Variants of a nanobody against a Bradyrhizobium SET domain-containing protein

The target was a SET domain-containing protein from Bradyrhizobium.

Target sequence: MSQTNNVSKPPDRIYVGRSKINGFGLFSRRTITRGNVIEKLEGAVGPLATKRTIQIDRDKHLCSEYIDFLNHCCRPNARLRVEGRGIVLIAIEEIGRDRDEVTIDYNCSEYSLAESFSCRCCEPARFIGGYRHLLETGQGDYLSRIEQFALPHLLSISSEYLSHN

Starting nanobody, numbered sequentially rather than by an antibody scheme: EVQLVESGGRLVRTGGSLRLSCAASGSSVIDYTMGWFRQAPGKEREVVALIKEGTDSTWHADFVKGRFTISRDNAKNTVYLQMNSLKPEDTAVYYCAADENSNNKFYWGQGTQVTVSS

Here is the predicted structure of the unmutated complex.
């Protein structure tokens, strides 16, 4: 009577599939209306940004099996919220099950992107270098559009930076 | 262009184990995100497991987690799928695929049949 229930977890609410943006991407197993939680992602947290992490605080970068497949879009359908040592993905547009790829704007989490790139979601392509790049290149309209979605550490870091410059 | 040849598919009993191999030629497997897909009769092809280009980062579908493991041997230019605790629901044609980095072009093998009997 002492057998612990090593119950397999419920099927994950998201899965990896073929992306029209870049290689593989994340998709939802159900339709998610605007404002609702897509999934909670937890994993290892370390001090250094890599191409496989999402920044969740000044010196904290989250890695998980799903994060490596979470693609960038300059007009995404999801946003992030930091919760403990993980993140919560929240829909900001309807995400159709098995149809719409889940995307975020990397400029909303990464102060300085570990590996900058040209986006594949815009014509012409936009350089994606992180929140700092937007500040340094004077992209005020872009910054205004994403301000409500930018994670708190970006605002804190940039406030300190701007007060000294 | 890369050519992919799967092998190892056969009939096995429920609870058995099997290892699939995907031998690549023409290009190195480390330069691609490599994957195993499966297609059961009357169903769409679905991703089983992936191993990212240039790294050992992997992903496994939840219906195979804890049972299947993707791996890569760069010296042999081969990708493997170790399949344990097989179930009848795993019966499918298994395909190896290589994703040619961001141009949405996949290279496919011919497939190998896995049949799991009760």
């Amino acid at each position: 009577m002492s057998q612990t229930n090593n119950v397999s977890k419920p099927p994950d609410r998201i899965y990896v599939g073929r992306s029209k943006i870049n290689g593989f991407g994340l998709f939802s197993r159900r339709t998610i209306t605007r404002g609702n939680v897509i999934e909670k992602l937890e994993g290892a947290v370390g001090p250094l940004a890599t191409k496989r992490t999402i920044q969740i605080d000044r010196d904290k970068h989250l890695c998980s099996e799903y994060i490596d497949f979470l693609n960038h879009c300059c007009r995404p359908n999801a946003r992030l919220r930091v919760e403990g040592r993980g993140i919560v993905l929240i829909a900001i547009e309807e995400i159709g099950r098995d149809r719409d790829e889940v995307t975020i704007d990397y400029n909303c989490s990464e102060y300085s992107l570990a590996e900058s790139f040209s986006c594949r979601c815009c014509e012409p392509a936009r350089f994606i270098g992180g929140y700092r790049h937007l500040l340094e290149t004077g992209q005020g309209d872009y910054l205004s559009r994403i301000e409500q979605f930018a994670l708190p550490h970006l605002l804190s870091i940039s406030s300190e930076y701007l007060s000294h410059n | 262009e890369v050519q992919l040849v799967e092998s190892g598919g056969r009939l096995v009993r429920t609870g058995g184990s099997l290892r699939l191999s995907c031998a690549a030629s023409g290009s190195s497997v480390i330069d691609y995100t490599m994957g195993w897909f499966r297609q059961a009769p009357g169903k769409e092809r679905e991703v089983v497991a992936l191993i990212k280009e240039g790294t050992d980062s992997t992903w496994h579908a939840d219906f195979v987690k804890g049972r299947f493991t993707i791996s890569r041997d760069n010296a042999k230019n081969t990708v493997y799928l170790q399949m344990n605790s097989l179930k009848p629901e795993d019966t499918a044609v298994y395909y190896c695929a290589a994703d040619e980095n961001s141009n949405n072009k996949f290279y496919w093998g011919q497939g190998t049949q896995v049949t799991v009997s009760s």

All structures and binding effects described here were predicted, and none was measured.

1. The N103→L variant of the binder was predicted to keep its affinity. In CDR3, N103 only grazed the target's R120, and leucine found no stable partner. The neighbouring S102 lost its backbone hydrogen bond to R120 at no evident cost. The starting sequence remained the template, the best design so far and the basis for the next.

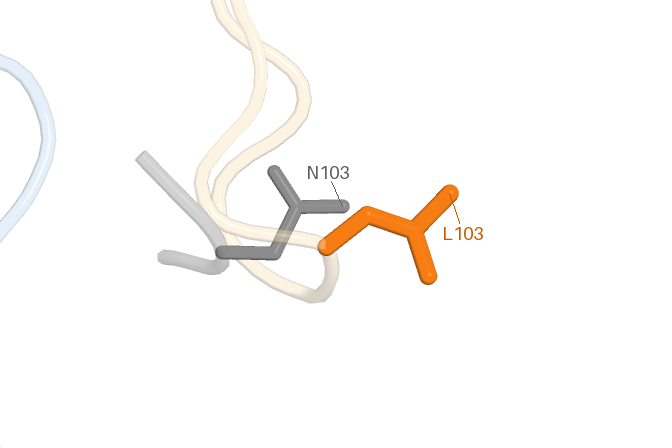
The N103→L change, with the old binder laid onto the new pose, the old side chain gray and the new one orange; target residues, otherwise blue, are too distant to appear. These views use one predicted model apiece and draw its polar contacts as dashes; the text follows the consensus of the predictions, so the two can differ.

2. The variant combining L50→N, T58→D and F106→G was modelled as a weaker binder than the template. In CDR2, L50 had rested against the target's V16, F24 and F69, and T58 had brushed E65; in CDR3, F106 had lain against R18 and F24. The variant could not be placed reliably. Removing two hydrophobic side chains from around F24 was a plausible cause, although no single change could be blamed.

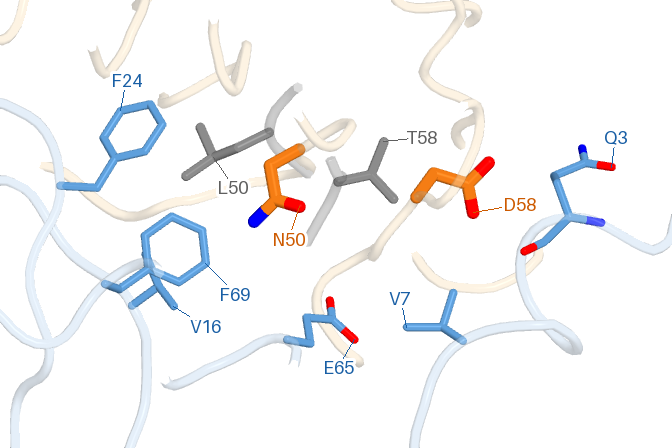
The L50→N and T58→D changes, with target residues including V16, F24, E65 and F69.

3. According to the model, S102→N probably left recognition of the target intact. Both residues hydrogen-bonded to the target's R120 through their backbone, which suggested that the side chain mattered little.

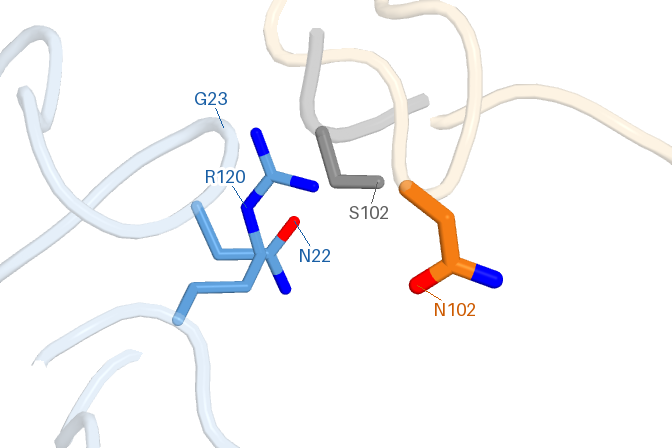
The S102→N change beside the target's N22, G23 and R120.

4. With S102→T, the modelled complex seemed just as tightly bound. The backbone bond to the target's R120 also survived this branched side chain, and the template kept its serine.

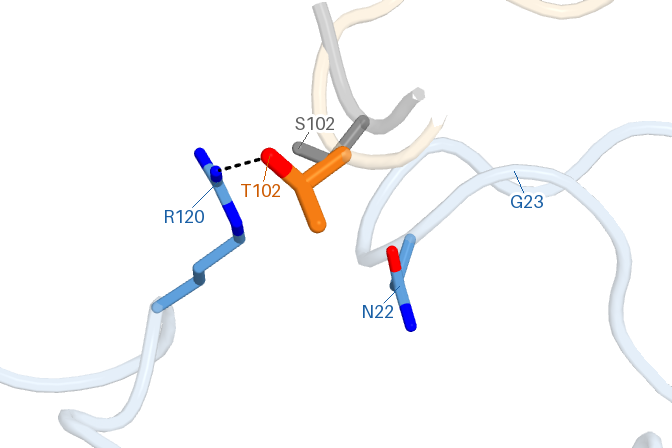
The S102→T change beside the target's N22, G23 and R120.

5. When L50→W was applied to the binder, predicted binding went down. Leucine had fitted against the target's V16, F24 and F69, whereas tryptophan gave no dependable pose. The indole was presumably too bulky for this hydrophobic patch.

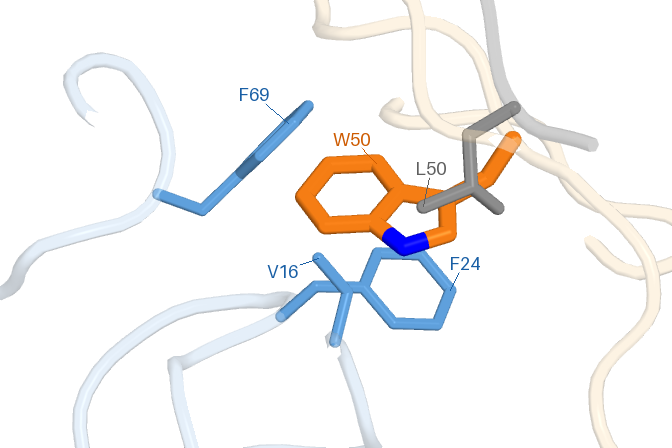
The L50→W change with the target's V16, F24 and F69.

6. With S57→D in place, computed binding was weaker than for the template. This CDR2 serine had hydrogen-bonded to the target's D68. The new contacts were uncertain, but a carboxylate beside D68 would be expected to repel it.

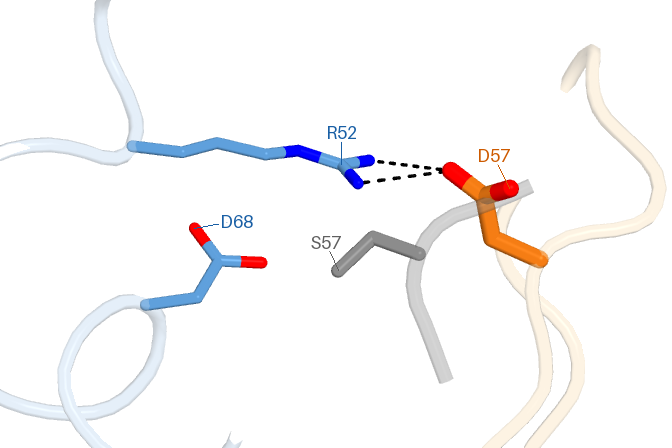
The S57→D change with the target's R52 and D68.

7. The W59→Y variant showed a large gain in predicted affinity. In CDR2, tryptophan had contacted the target's Y15, V16, E65, Y66 and F69. Tyrosine kept all but Y15 and added a hydrogen bond to the V16 backbone. An aromatic ring with a well-placed hydroxyl apparently outweighed the accompanying loss of the contacts from binder K52 and S57 to D68. This design became the template.

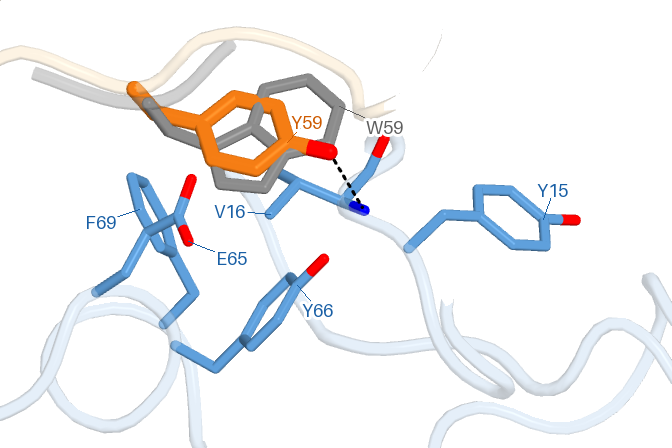
The W59→Y change among the target's Y15, V16, E65, Y66 and F69.

8. The variant carrying T55→Y, Y59→V and F106→I was predicted to be a far weaker binder than the template. T55 in CDR2 had scarcely reached the target's R52, whereas Y59 and F106 had supplied aromatic packing. No reliable pose emerged. Valine could not reproduce the tyrosine's hydrogen bond to target V16, a likely contributor that was not tested alone.

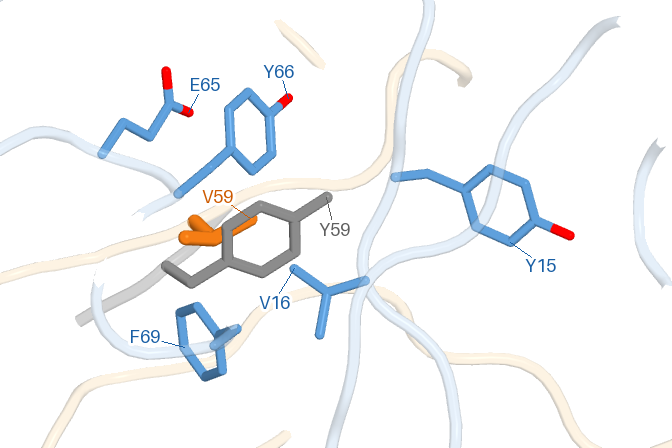
The Y59→V change among the target's Y15, V16, E65, Y66 and F69.

9. In the model, K52→F, T55→S and F106→Y together probably impaired recognition of the target severely. K52 in CDR2 had leaned on the target's F69, T55 had grazed R52, and F106 had met R18 and F24. A rigid ring at 52 or an extra hydroxyl at 106 may have fitted poorly, but without a trustworthy pose the cause stayed unresolved.

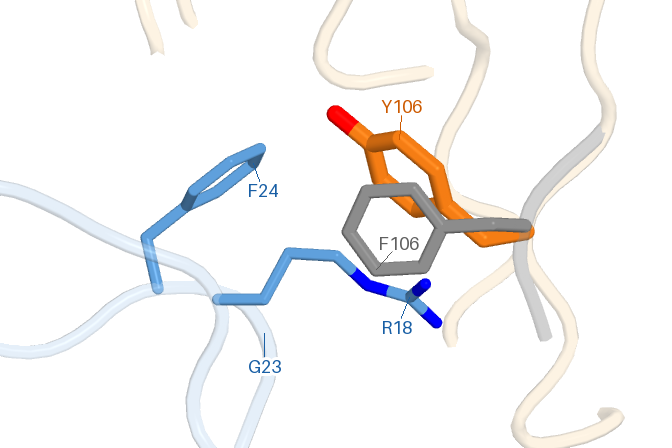
The F106→Y change, with the variant laid onto the template's pose, near the target's R18, G23 and F24.

10. With T55→V, the predicted complex seemed as tightly bound as before. Valine, like the similarly sized threonine, only skimmed the target's R52, so the hydroxyl appeared dispensable. The change was not retained.

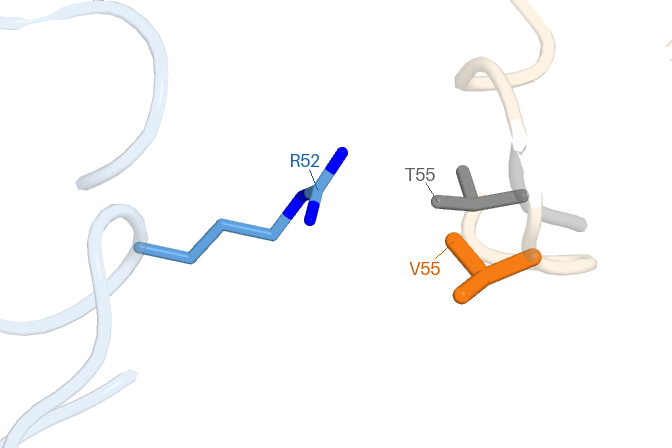
The T55→V change near the target's R52.

11. When D99→H was applied, computed binding went up. The CDR3 aspartate had touched the target's F24, and histidine reached G23 as well. A largely neutral ring may have suited this uncharged surface better than a carboxylate. H99 joined Y59 in the template.

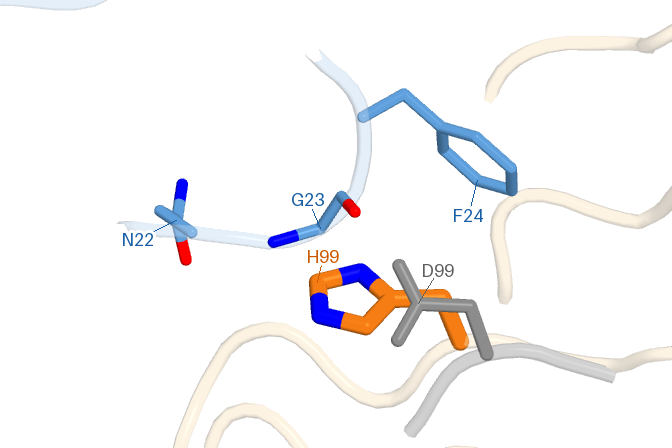
The D99→H change with the target's N22, G23 and F24.

12. With F106→Q in place, predicted binding was weaker than for the template. Packing against the target's R18, G23 and F24 gave way to a hydrogen bond with R18. Binder V47 and N104 also lost touch with target F24 and N22, respectively, while binder K52 gained contact with target R52. The polar bond seemed a poor substitute for the ring's broad surface.

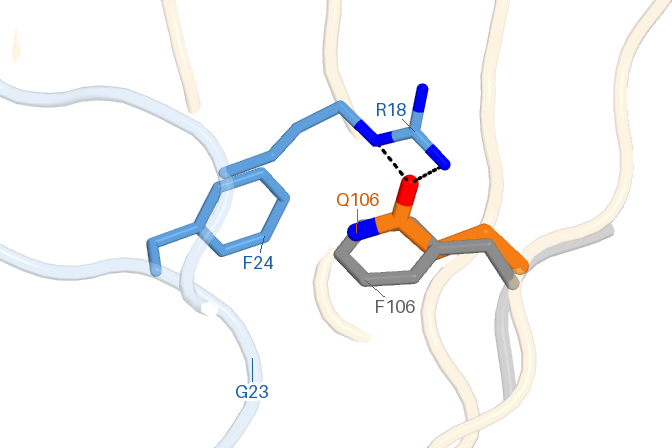
The F106→Q change with the target's R18, G23 and F24.

13. The H99→N variant kept its affinity in the model. Asparagine touched the target's F24 but not G23, and binder N104 gained a hydrogen bond to the backbone of target S19. That bond may have compensated, or shedding the negative charge at 99 may have mattered more than gaining a ring. The template retained H99.

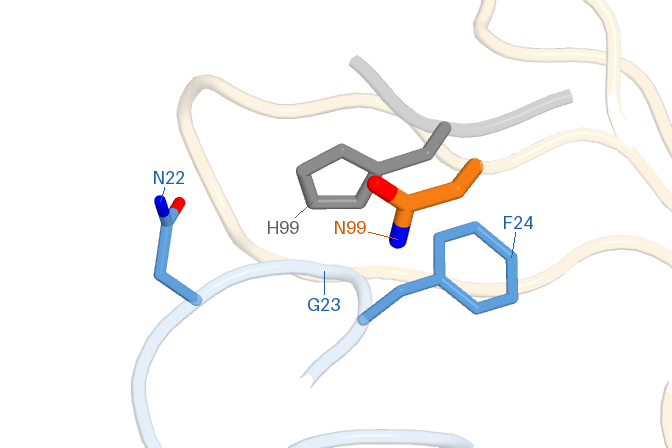
The H99→N change with the target's N22, G23 and F24.

14. The variant with L50→V, T55→M and S57→F was computed to be a stronger binder than the template. Valine preserved the contacts with the target's F24 and F69, and the longer methionine settled against R52. Where serine had hardly reached D68, phenylalanine spread across the target's R52, E65, D68 and F69. Binder N104 lost contact with target N22. Broader CDR2 packing probably explained the gain, though the contributions were not separated. All three changes entered the template.

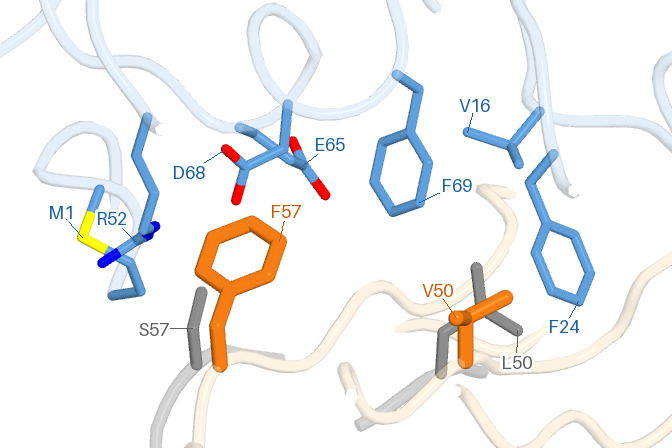
The S57→F and L50→V changes, with target residues including F24, R52, E65, D68 and F69.

15. According to the model, F57→H, N101→D and F106→D together probably impaired recognition of the target. H57 hydrogen-bonded to the target's D68 but gave up R52, E65 and F69, and binder M55 also parted from R52. D101 kept the backbone bond to target R120, and both it and H99 gained hydrogen bonds to target N22. D106 traded packing on R18, G23 and F24 for a salt bridge with R18. The added polar interactions apparently failed to repay the lost packing.

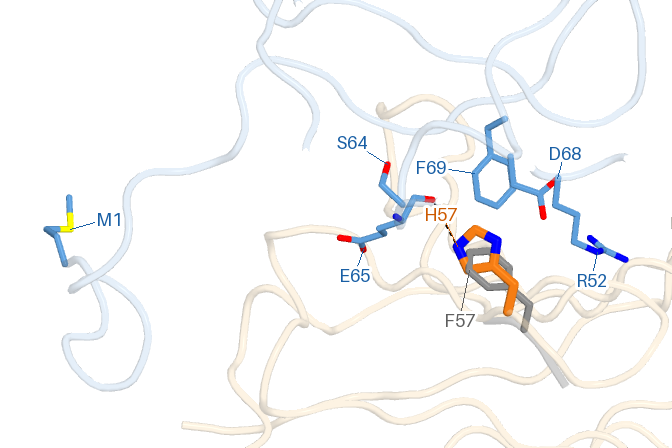
The F57→H change, with target residues including R52, E65, D68 and F69.

The best overall was design 14, which carried L50→V, T55→M, S57→F, W59→Y and D99→H. It was predicted to bind far better than the starting nanobody, and its interface was modelled with confidence.

Final sequence: EVQLVESGGRLVRTGGSLRLSCAASGSSVIDYTMGWFRQAPGKEREVVAVIKEGMDFTYHADFVKGRFTISRDNAKNTVYLQMNSLKPEDTAVYYCAAHENSNNKFYWGQGTQVTVSS

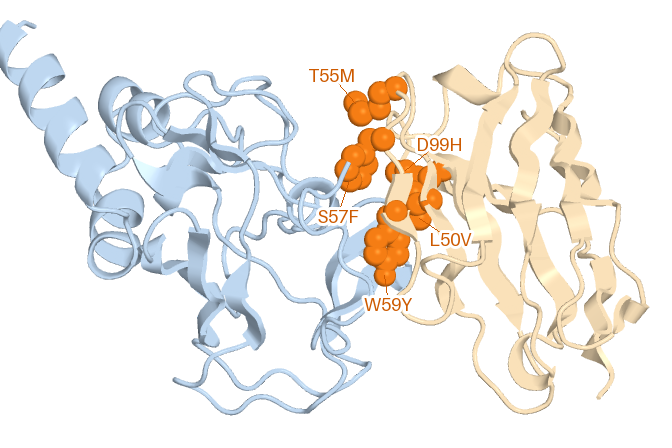
The final complex, with the target pale blue, the binder pale orange and the side chains that differ from the start as orange spheres.

The predictions favoured a binder that covered the target's hydrophobic V16, F24 and F69. The clearest preference was for tyrosine at binder position 59, which both packed and hydrogen-bonded to the V16 backbone. Phenylalanine was favoured at 106, against target R18, G23 and F24, as was a modest aliphatic residue, leucine or valine, at 50. Position 99 did better with histidine or asparagine than with aspartate. F57 and M55, favoured as a group with V50, extended the packing to target R52. In the final model, binder T33, F37, V47, K52 and W108 added packing, and K65 formed a salt bridge with target E65, although none was varied alone. Positions 102 and 103 tolerated the changes tried.

The predictions disfavoured tryptophan at 50, aspartate at 57 beside the target's D68, and glutamine at 106; every combination that replaced F106 also fared worse. New polar bonds appeared to help when the packing was preserved, but not when they took its place.